# Antibody Fv variants against a VOC domain-containing protein

The target was a VOC domain-containing protein from Bacteroidota.

Target sequence: MKEITKIKETCLYIKDLDAAKDFYHGKLGLGIIHHEPGKHIFFRAGSSVLLCFNPEDSKAKKSPPPHYAEGNQHFAFEVEQKDYDAVKAQIASLGIKIIDQLVWKSGQESFYFNDPEGNVLEFVPIGVWD

Starting Fv, with heavy (HC) and light (LC) chains each numbered sequentially: VH: EVQLVESGGGLVQPKGSLKLSCAASGFTFGGFTQNWVRQAPGKGLEWVARINMDIGSYVTYYADSVKDRFTISRDDSQSMLYLQMNNLKTEDTAMYYCVRGNFQYWGQGTSVTVSS VL: DIQMTQSPASLSASVGETVTITCRASGNISVFLAWFQQKQGKSPQLLVYNAKYLDDGVPSRFSGSGSGTQYSLKINSLQPEDFGSYYCQHTLTPLTTFGGGTKLEIK

Computed backbone of the complex, before any changes:
Amino acid sequence: MKEITKIKETCLYIKDLDAAKDFYHGKLGLGIIHHEPGKHIFFRAGSSVLLCFNPEDSKAKKSPPPHYAEGNQHFAFEVEQKDYDAVKAQIASLGIKIIDQLVWKSGQESFYFNDPEGNVLEFVPIGVWD
Amino acid sequence: EVQLVESGGGLVQPKGSLKLSCAASGFTFGGFTQNWVRQAPGKGLEWVARINMDIGSYVTYYADSVKDRFTISRDDSQSMLYLQMNNLKTEDTAMYYCVRGNFQYWGQGTSVTVSS
Amino acid sequence: DIQMTQSPASLSASVGETVTITCRASGNISVFLAWFQQKQGKSPQLLVYNAKYLDDGVPSRFSGSGSGTQYSLKINSLQPEDFGSYYCQHTLTPLTTFGGGTKLEIK
């Protein structure tokens, strides 16, 4: 098998896609790749993509193969170490509550917060898990 | 409803040991870091120790005033937080609070008195 | 380690007055500051996070402000239930410290 280099797509299942747009684009600054109101909105995250689907629409689709999930999901955004403190301060200044923080054995830090529907997001600097 | 209930406080002599417990309910305990914060009689709040959630290991942190004497630990299967206090000093006399991650949720405290 | 210096240590005021409590950090904590209220014999309660945002259920007569190293908690039109002790806390890092506290007493 040839080497797999990364996970290219991460999916969320979001009931209120307008709120997701305001949050991921408006607050977090992710570029919008594609937006179909009421159905899905796709965001750019560096060389990867975040795909937000309305769960009922995605569950019912015939093509591509349908997919669906319930409950709160988790993923982390990665930033350069030099940018980590600034990103953290900007998140706090937007009034987003930091729900937890930790220090890795390496001495690097990460922090957690929620999106509007309770999904658990994290920012980590490059090097965590390395 | 989030609840944190401390126990195990009491009267102990200097150089003695004591183990505090905190029973958690109303949330997924294993998903949060946990803290101990203390308050000496008539004094302010002092953070004591912190323990991460399990991200491959439980990493712990301590205030300098308790380092090498206190050990924080957790049992996620029983939703319990612990503080083992060794070589106790009179300045460790305080109300000890169990506190969840972002300091939004506090227990009612358990009282520790270190006196001859 | 960042130290938090809180002032005044005690304050007397009447119902209906406006008071301000200040907190200074020994280093830049950006906006990572929380304020807590503690009533006699009770556990602390979170009032303000990220310097200026009220926790759920906190009355709008409370307001936080500041950035960098200087922060304030303002209480407009004091009510009888506002008397107690107030603490600031930096939340810049997981290794946190509290201010020394301010005891707010009824005049």

All structures and binding outcomes below were predicted by computation, not measured.

## 1. HC T33F/HC G101Q/LC F32Y

HC T33 in CDR-H1 packed against and hydrogen-bonded to target D100, which HC G101 in CDR-H3 only grazed. LC F32 in CDR-L1 lay against target K88, A89, A92 and I98.

The variant scored far below the starting design, which remained the running best. No reliable pose emerged. Larger side chains may have crowded D100, but the changes could not be judged separately.

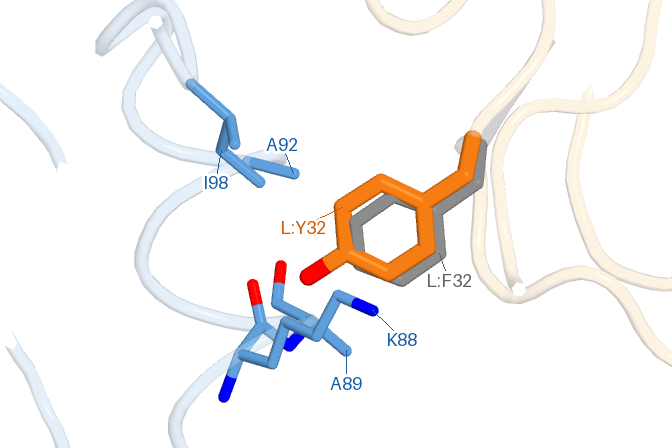
LC F32Y laid onto the earlier pose near target K88, A89, A92 and I98, with the old side chain gray, the new one orange and target residues blue. In every panel, a dashed line is a polar contact in that particular model; the discussion ignores those that don't recur across predictions.

## 2. HC N52L/LC D55Q/LC P94S

HC N52 in CDR-H2 hydrogen-bonded to the backbone of target V103. LC D55 in CDR-L2 formed a salt bridge with target K97, and LC P94 in CDR-L3 rested on target Q101, L102, V103 and E109.

This combination scored far below the running best, and its placement was uncertain. Leucine cannot make a side-chain hydrogen bond, glutamine has no charge and serine lacks proline's rigid ring. Any of these losses could have mattered.

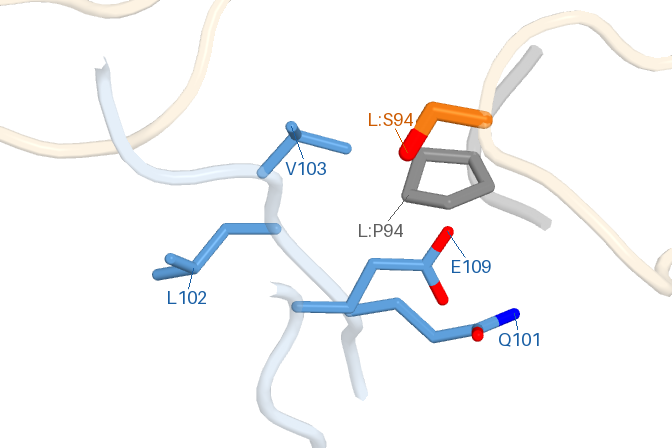
LC P94S laid onto the earlier pose beside target Q101, L102, V103 and E109.

## 3. HC N102V/LC Y53T

HC N102 in CDR-H3 packed against target I99. LC Y53 in CDR-L2 covered target G95 and hydrogen-bonded to the backbone of target S93.

The pair scored below the running best. The valine touched target I98, I99 and D100, and HC N52 gained packing on target L102. However, the threonine made no stable contact, and LC N50 lost its hydrogen bond to the backbone of target A92. The weakened hold on the end of the target helix may have outweighed the added packing.

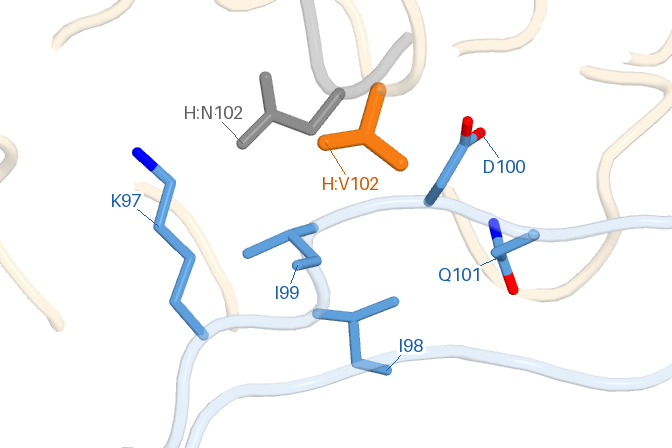
HC N102V beside target I98, I99 and D100.

## 4. HC G101E

This change put a long acidic side chain where the glycine had scarcely reached target D100.

On its own, it scored far below the running best and left no dependable pose. Crowding and repulsion from D100 were both plausible causes.

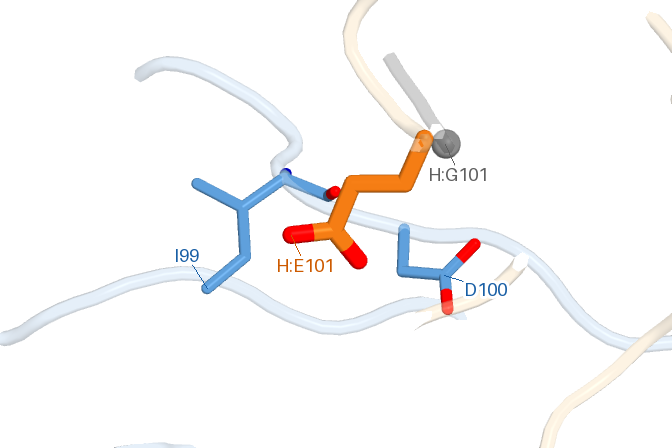
HC G101E near target I99 and D100.

## 5. HC N52G/LC Y49D/LC D55I

HC N52 bonded to the backbone of target V103. LC Y49, a framework residue, hydrogen-bonded to the backbone of target G95 and packed against target K97, the salt-bridge partner of LC D55.

The variant scored far below the running best, with no trustworthy pose. Removing both the ring and the original charge partner from K97 was probably costly, although the lost asparagine could also have contributed.

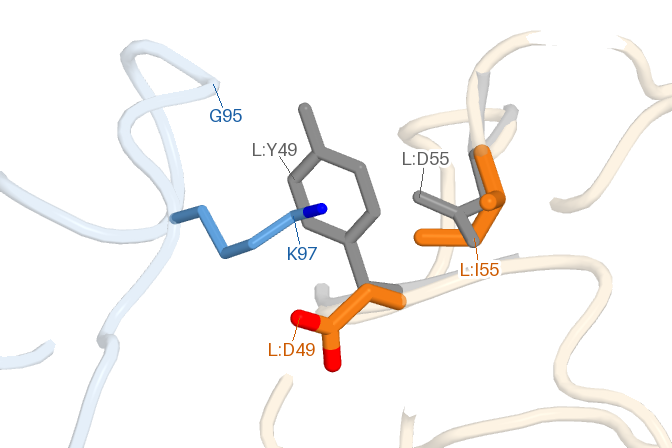
LC Y49D/LC D55I laid onto the earlier pose near target G95 and K97.

## 6. LC F32S/LC Y49R

Both changes replaced aromatic residues. LC F32 covered target K88, A89, A92 and I98, while LC Y49 met the target loop at G95 and K97.

Far below the running best was where this pair scored, and the complex could not be placed reliably. Serine probably left the largely nonpolar patch uncovered, and arginine may have repelled K97.

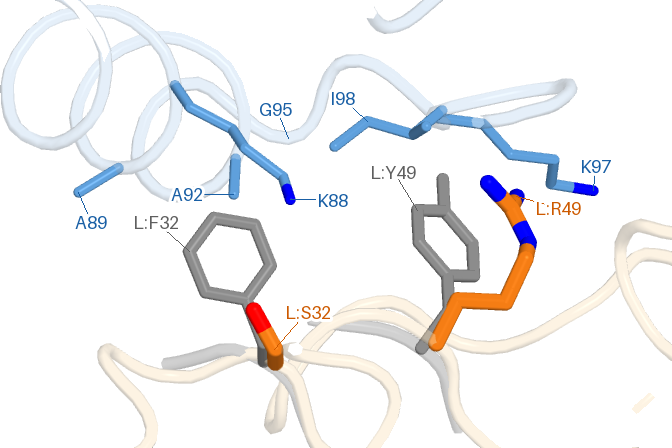
LC F32S/LC Y49R laid onto the earlier pose near target K88, A89, A92, G95, K97 and I98.

## 7. HC R50M/LC F32R/LC Y53F

HC R50 in CDR-H2 formed a salt bridge with target D100 and hydrogen-bonded to the backbone of target Q101. LC F32 packed on the target helix and I98, and LC Y53 contacted target S93 and G95.

The result scored far below the running best and gave no credible pose. Methionine could not keep the salt bridge, and the new arginine brought positive charge toward target K88. Either could have explained the drop, so little could be inferred about LC Y53F.

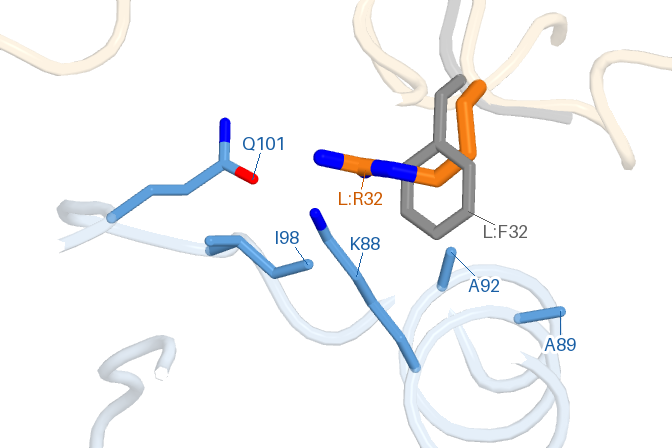
LC F32R near target K88, A89, A92 and I98.

## 8. HC T33S/LC Y53N

HC T33 both packed against and hydrogen-bonded to target D100. LC Y53 lay over target G95 and bonded to the backbone of target S93.

These changes scored far below the running best, leaving the pose unresolved. Serine kept threonine's hydroxyl but lacked its methyl group, while asparagine gave up an entire ring. Lost packing at either site was a possible cause.

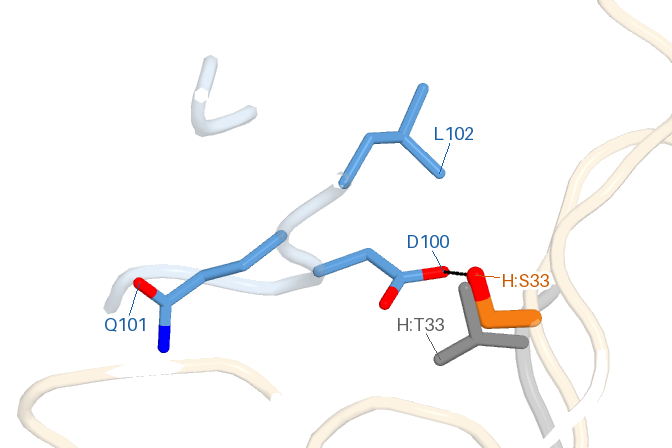
HC T33S beside target D100, Q101 and L102.

## 9. HC N52Q/LC Y53N

The amide at HC N52, which bonded to the backbone of target V103, was lengthened by one carbon. LC Y53, in contact with target S93 and G95, again became asparagine.

This variant also scored far below the running best and lacked a reliable pose. Sharing LC Y53N with the previous variant, it cast suspicion on the loss of that ring.

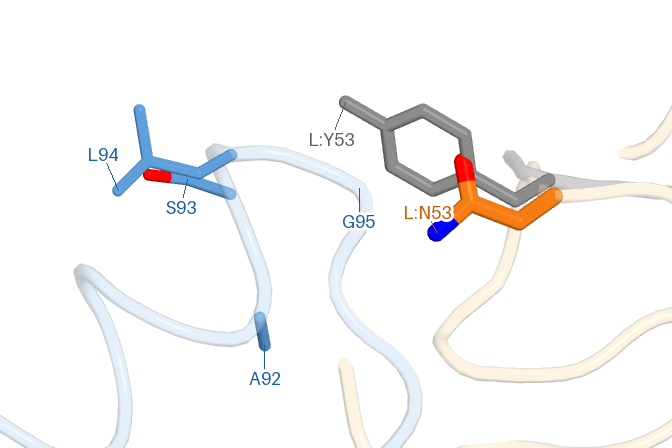
LC Y53N near target S93, L94 and G95.

## 10. HC N52Q

Here the asparagine that hydrogen-bonded to the backbone of target V103 became glutamine, with LC Y53 left intact.

The variant scored above the running best and replaced it. Glutamine kept the hydrogen bond and added packing on target L102 and V103, probably through its extra reach. CDR-L3 contacts shifted too. LC T93 gained packing on target Q101 and a hydrogen bond to target E109, while LC L92 lost its bond to target K88 and LC P94 left target Q101 and L102. The comparison also pointed to LC Y53N as the harmful change in variant 9.

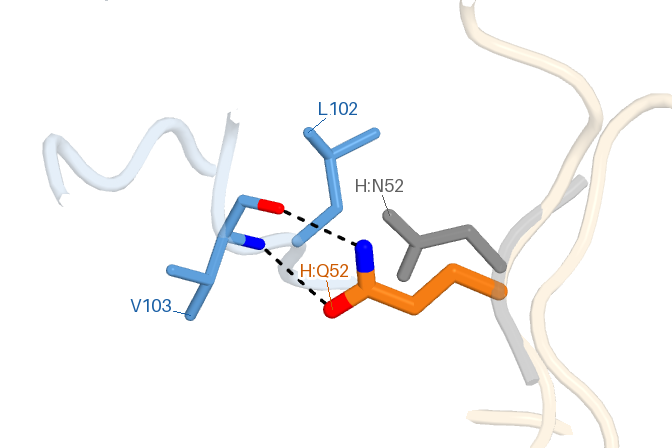
HC N52Q beside target L102 and V103.

## 11. HC N102Q

With HC N52Q carried forward, the same lengthening was applied to HC N102, which packed against target I99.

It scored below the running best. The glutamine touched target I98, I99 and Q101 and hydrogen-bonded to Q101. HC D54 gained contacts with target W104 and K105, and HC T33 bonded to the Q101 backbone but lost its packing on target D100. The contacts, richer overall, did not clearly explain the decline.

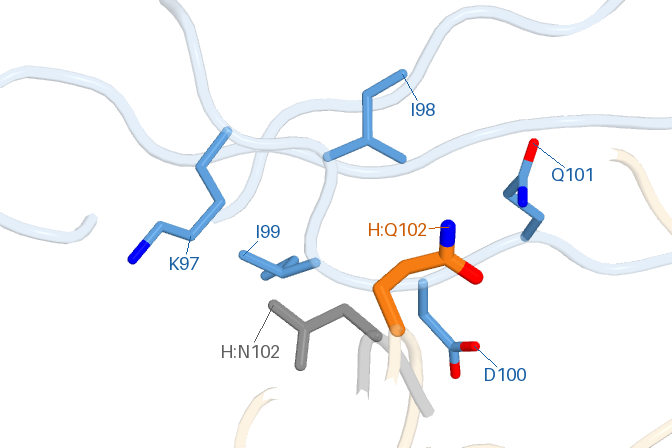
HC N102Q beside target I98, I99 and Q101.

## 12. HC G101K/HC N102G

These changes altered neighboring CDR-H3 residues: HC G101, marginally in contact with target D100, and HC N102, resting on target I99.

Together they scored far below the running best, and no dependable pose was found. Lysine's charge might have suited D100, yet it fared no better than the variants with glutamine or glutamate there. This suggested a size limit at HC 101, though the lost packing on I99 could also have hurt.

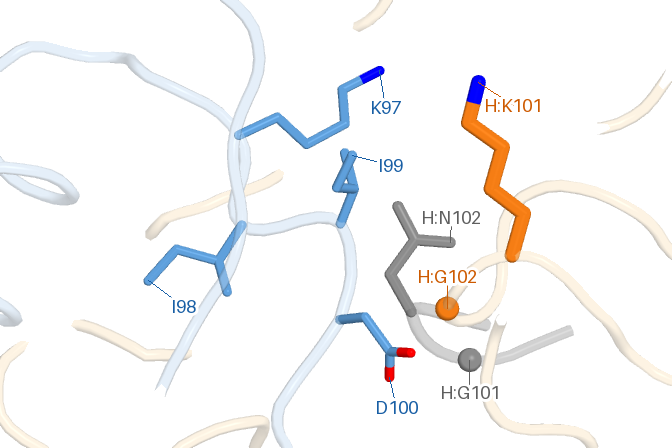
HC G101K/HC N102G near target I99 and D100.

## 13. HC G56A/HC G101A

Two glycines each gained a methyl group. HC G56 in CDR-H2 had only brushed target K105, as HC G101 had target D100.

The variant scored above the running best and took its place. HC A56 packed on target L102, HC A101 packed on target D100, and HC N102 gained a hydrogen bond to the backbone of target I98. HC Q52 lost its packing on target V103, and LC T93 traded its hydrogen bond to target E109 for packing. The methyls probably filled small gaps or stiffened the loops, but neither could be credited alone.

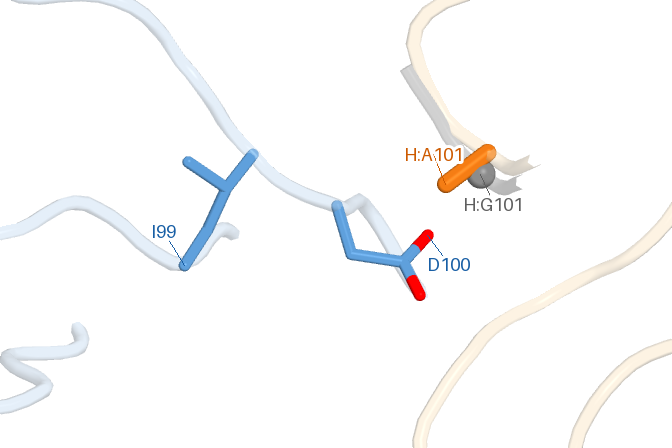
HC G101A beside target I99 and D100.

## 14. HC D54E/HC S57D/LC Y53F

Both alanines and HC Q52 were retained. In CDR-H2, HC D54 had no stable target contact and HC S57 only grazed target K105. LC Y53 by now packed on target S93, L94 and G95 and still bonded to the S93 backbone.

This set scored above the running best and was kept. Phenylalanine preserved the packing without the hydrogen bond, suggesting that the ring mattered more than the hydroxyl. HC E54 made no lasting contact, and HC D57 remained at the fringe of K105. Attraction to that lysine was possible, but the contacts did not explain the gain.

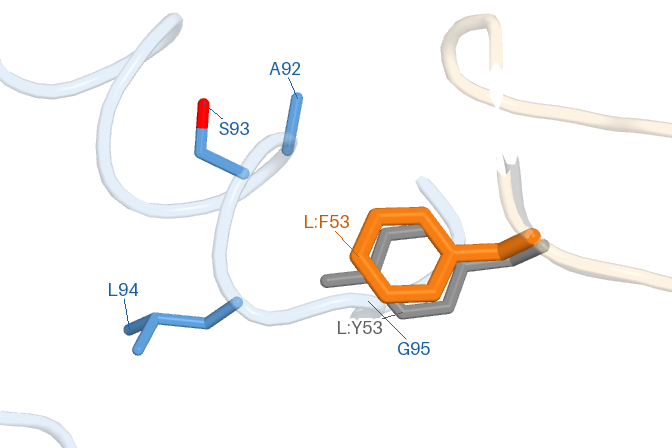
LC Y53F beside target S93, L94 and G95.

## The final design and what the target wants

Variant 14 was the best overall, carrying HC N52Q/D54E/G56A/S57D/G101A and LC Y53F. It scored far above the starting design, and its interface was predicted with confidence.

Final sequence: VH: EVQLVESGGGLVQPKGSLKLSCAASGFTFGGFTQNWVRQAPGKGLEWVARIQMEIADYVTYYADSVKDRFTISRDDSQSMLYLQMNNLKTEDTAMYYCVRANFQYWGQGTSVTVSS VL: DIQMTQSPASLSASVGETVTITCRASGNISVFLAWFQQKQGKSPQLLVYNAKFLDDGVPSRFSGSGSGTQYSLKINSLQPEDFGSYYCQHTLTPLTTFGGGTKLEIK

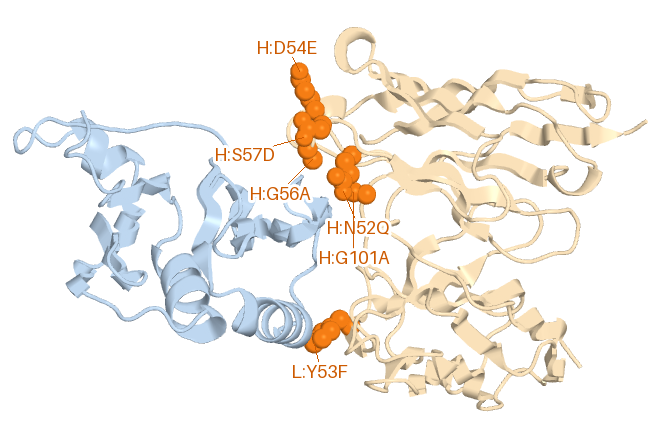
The whole final complex, with the target pale blue, the binder pale orange and side chains that differ from the start shown as orange spheres.

Along the target strand from I99 to W104, the predictions favored hydrogen bonds combined with close packing. HC T33 and HC R50 held target D100, HC N102 bonded to the I98 backbone, and LC T91 bonded to Q101. Glutamine at HC 52 reached both the V103 backbone and L102, and was the only change shown to help on its own. Nonpolar HC M53, I55 and A56 covered target L102, W104 and W129, with LC P94 on V103.

On the target helix and following loop, the predictions favored aromatic rings: LC F32 over K88, A89, A92 and I98, LC Y49 against G95 and K97, and phenylalanine or tyrosine at LC 53. LC N50 supplied hydrogen bonds to the target backbone, and acidic LC D55 paired with K97. Several of these residues were only ever changed in combination, so their individual importance remained uncertain.

The predictions argued against anything much larger than alanine at HC 101, glutamine at HC 102 and small polar residues at LC 53. Variants that removed a ring at LC 32 or 49, or broke the original salt bridge to target D100 or K97, all scored far below the running best.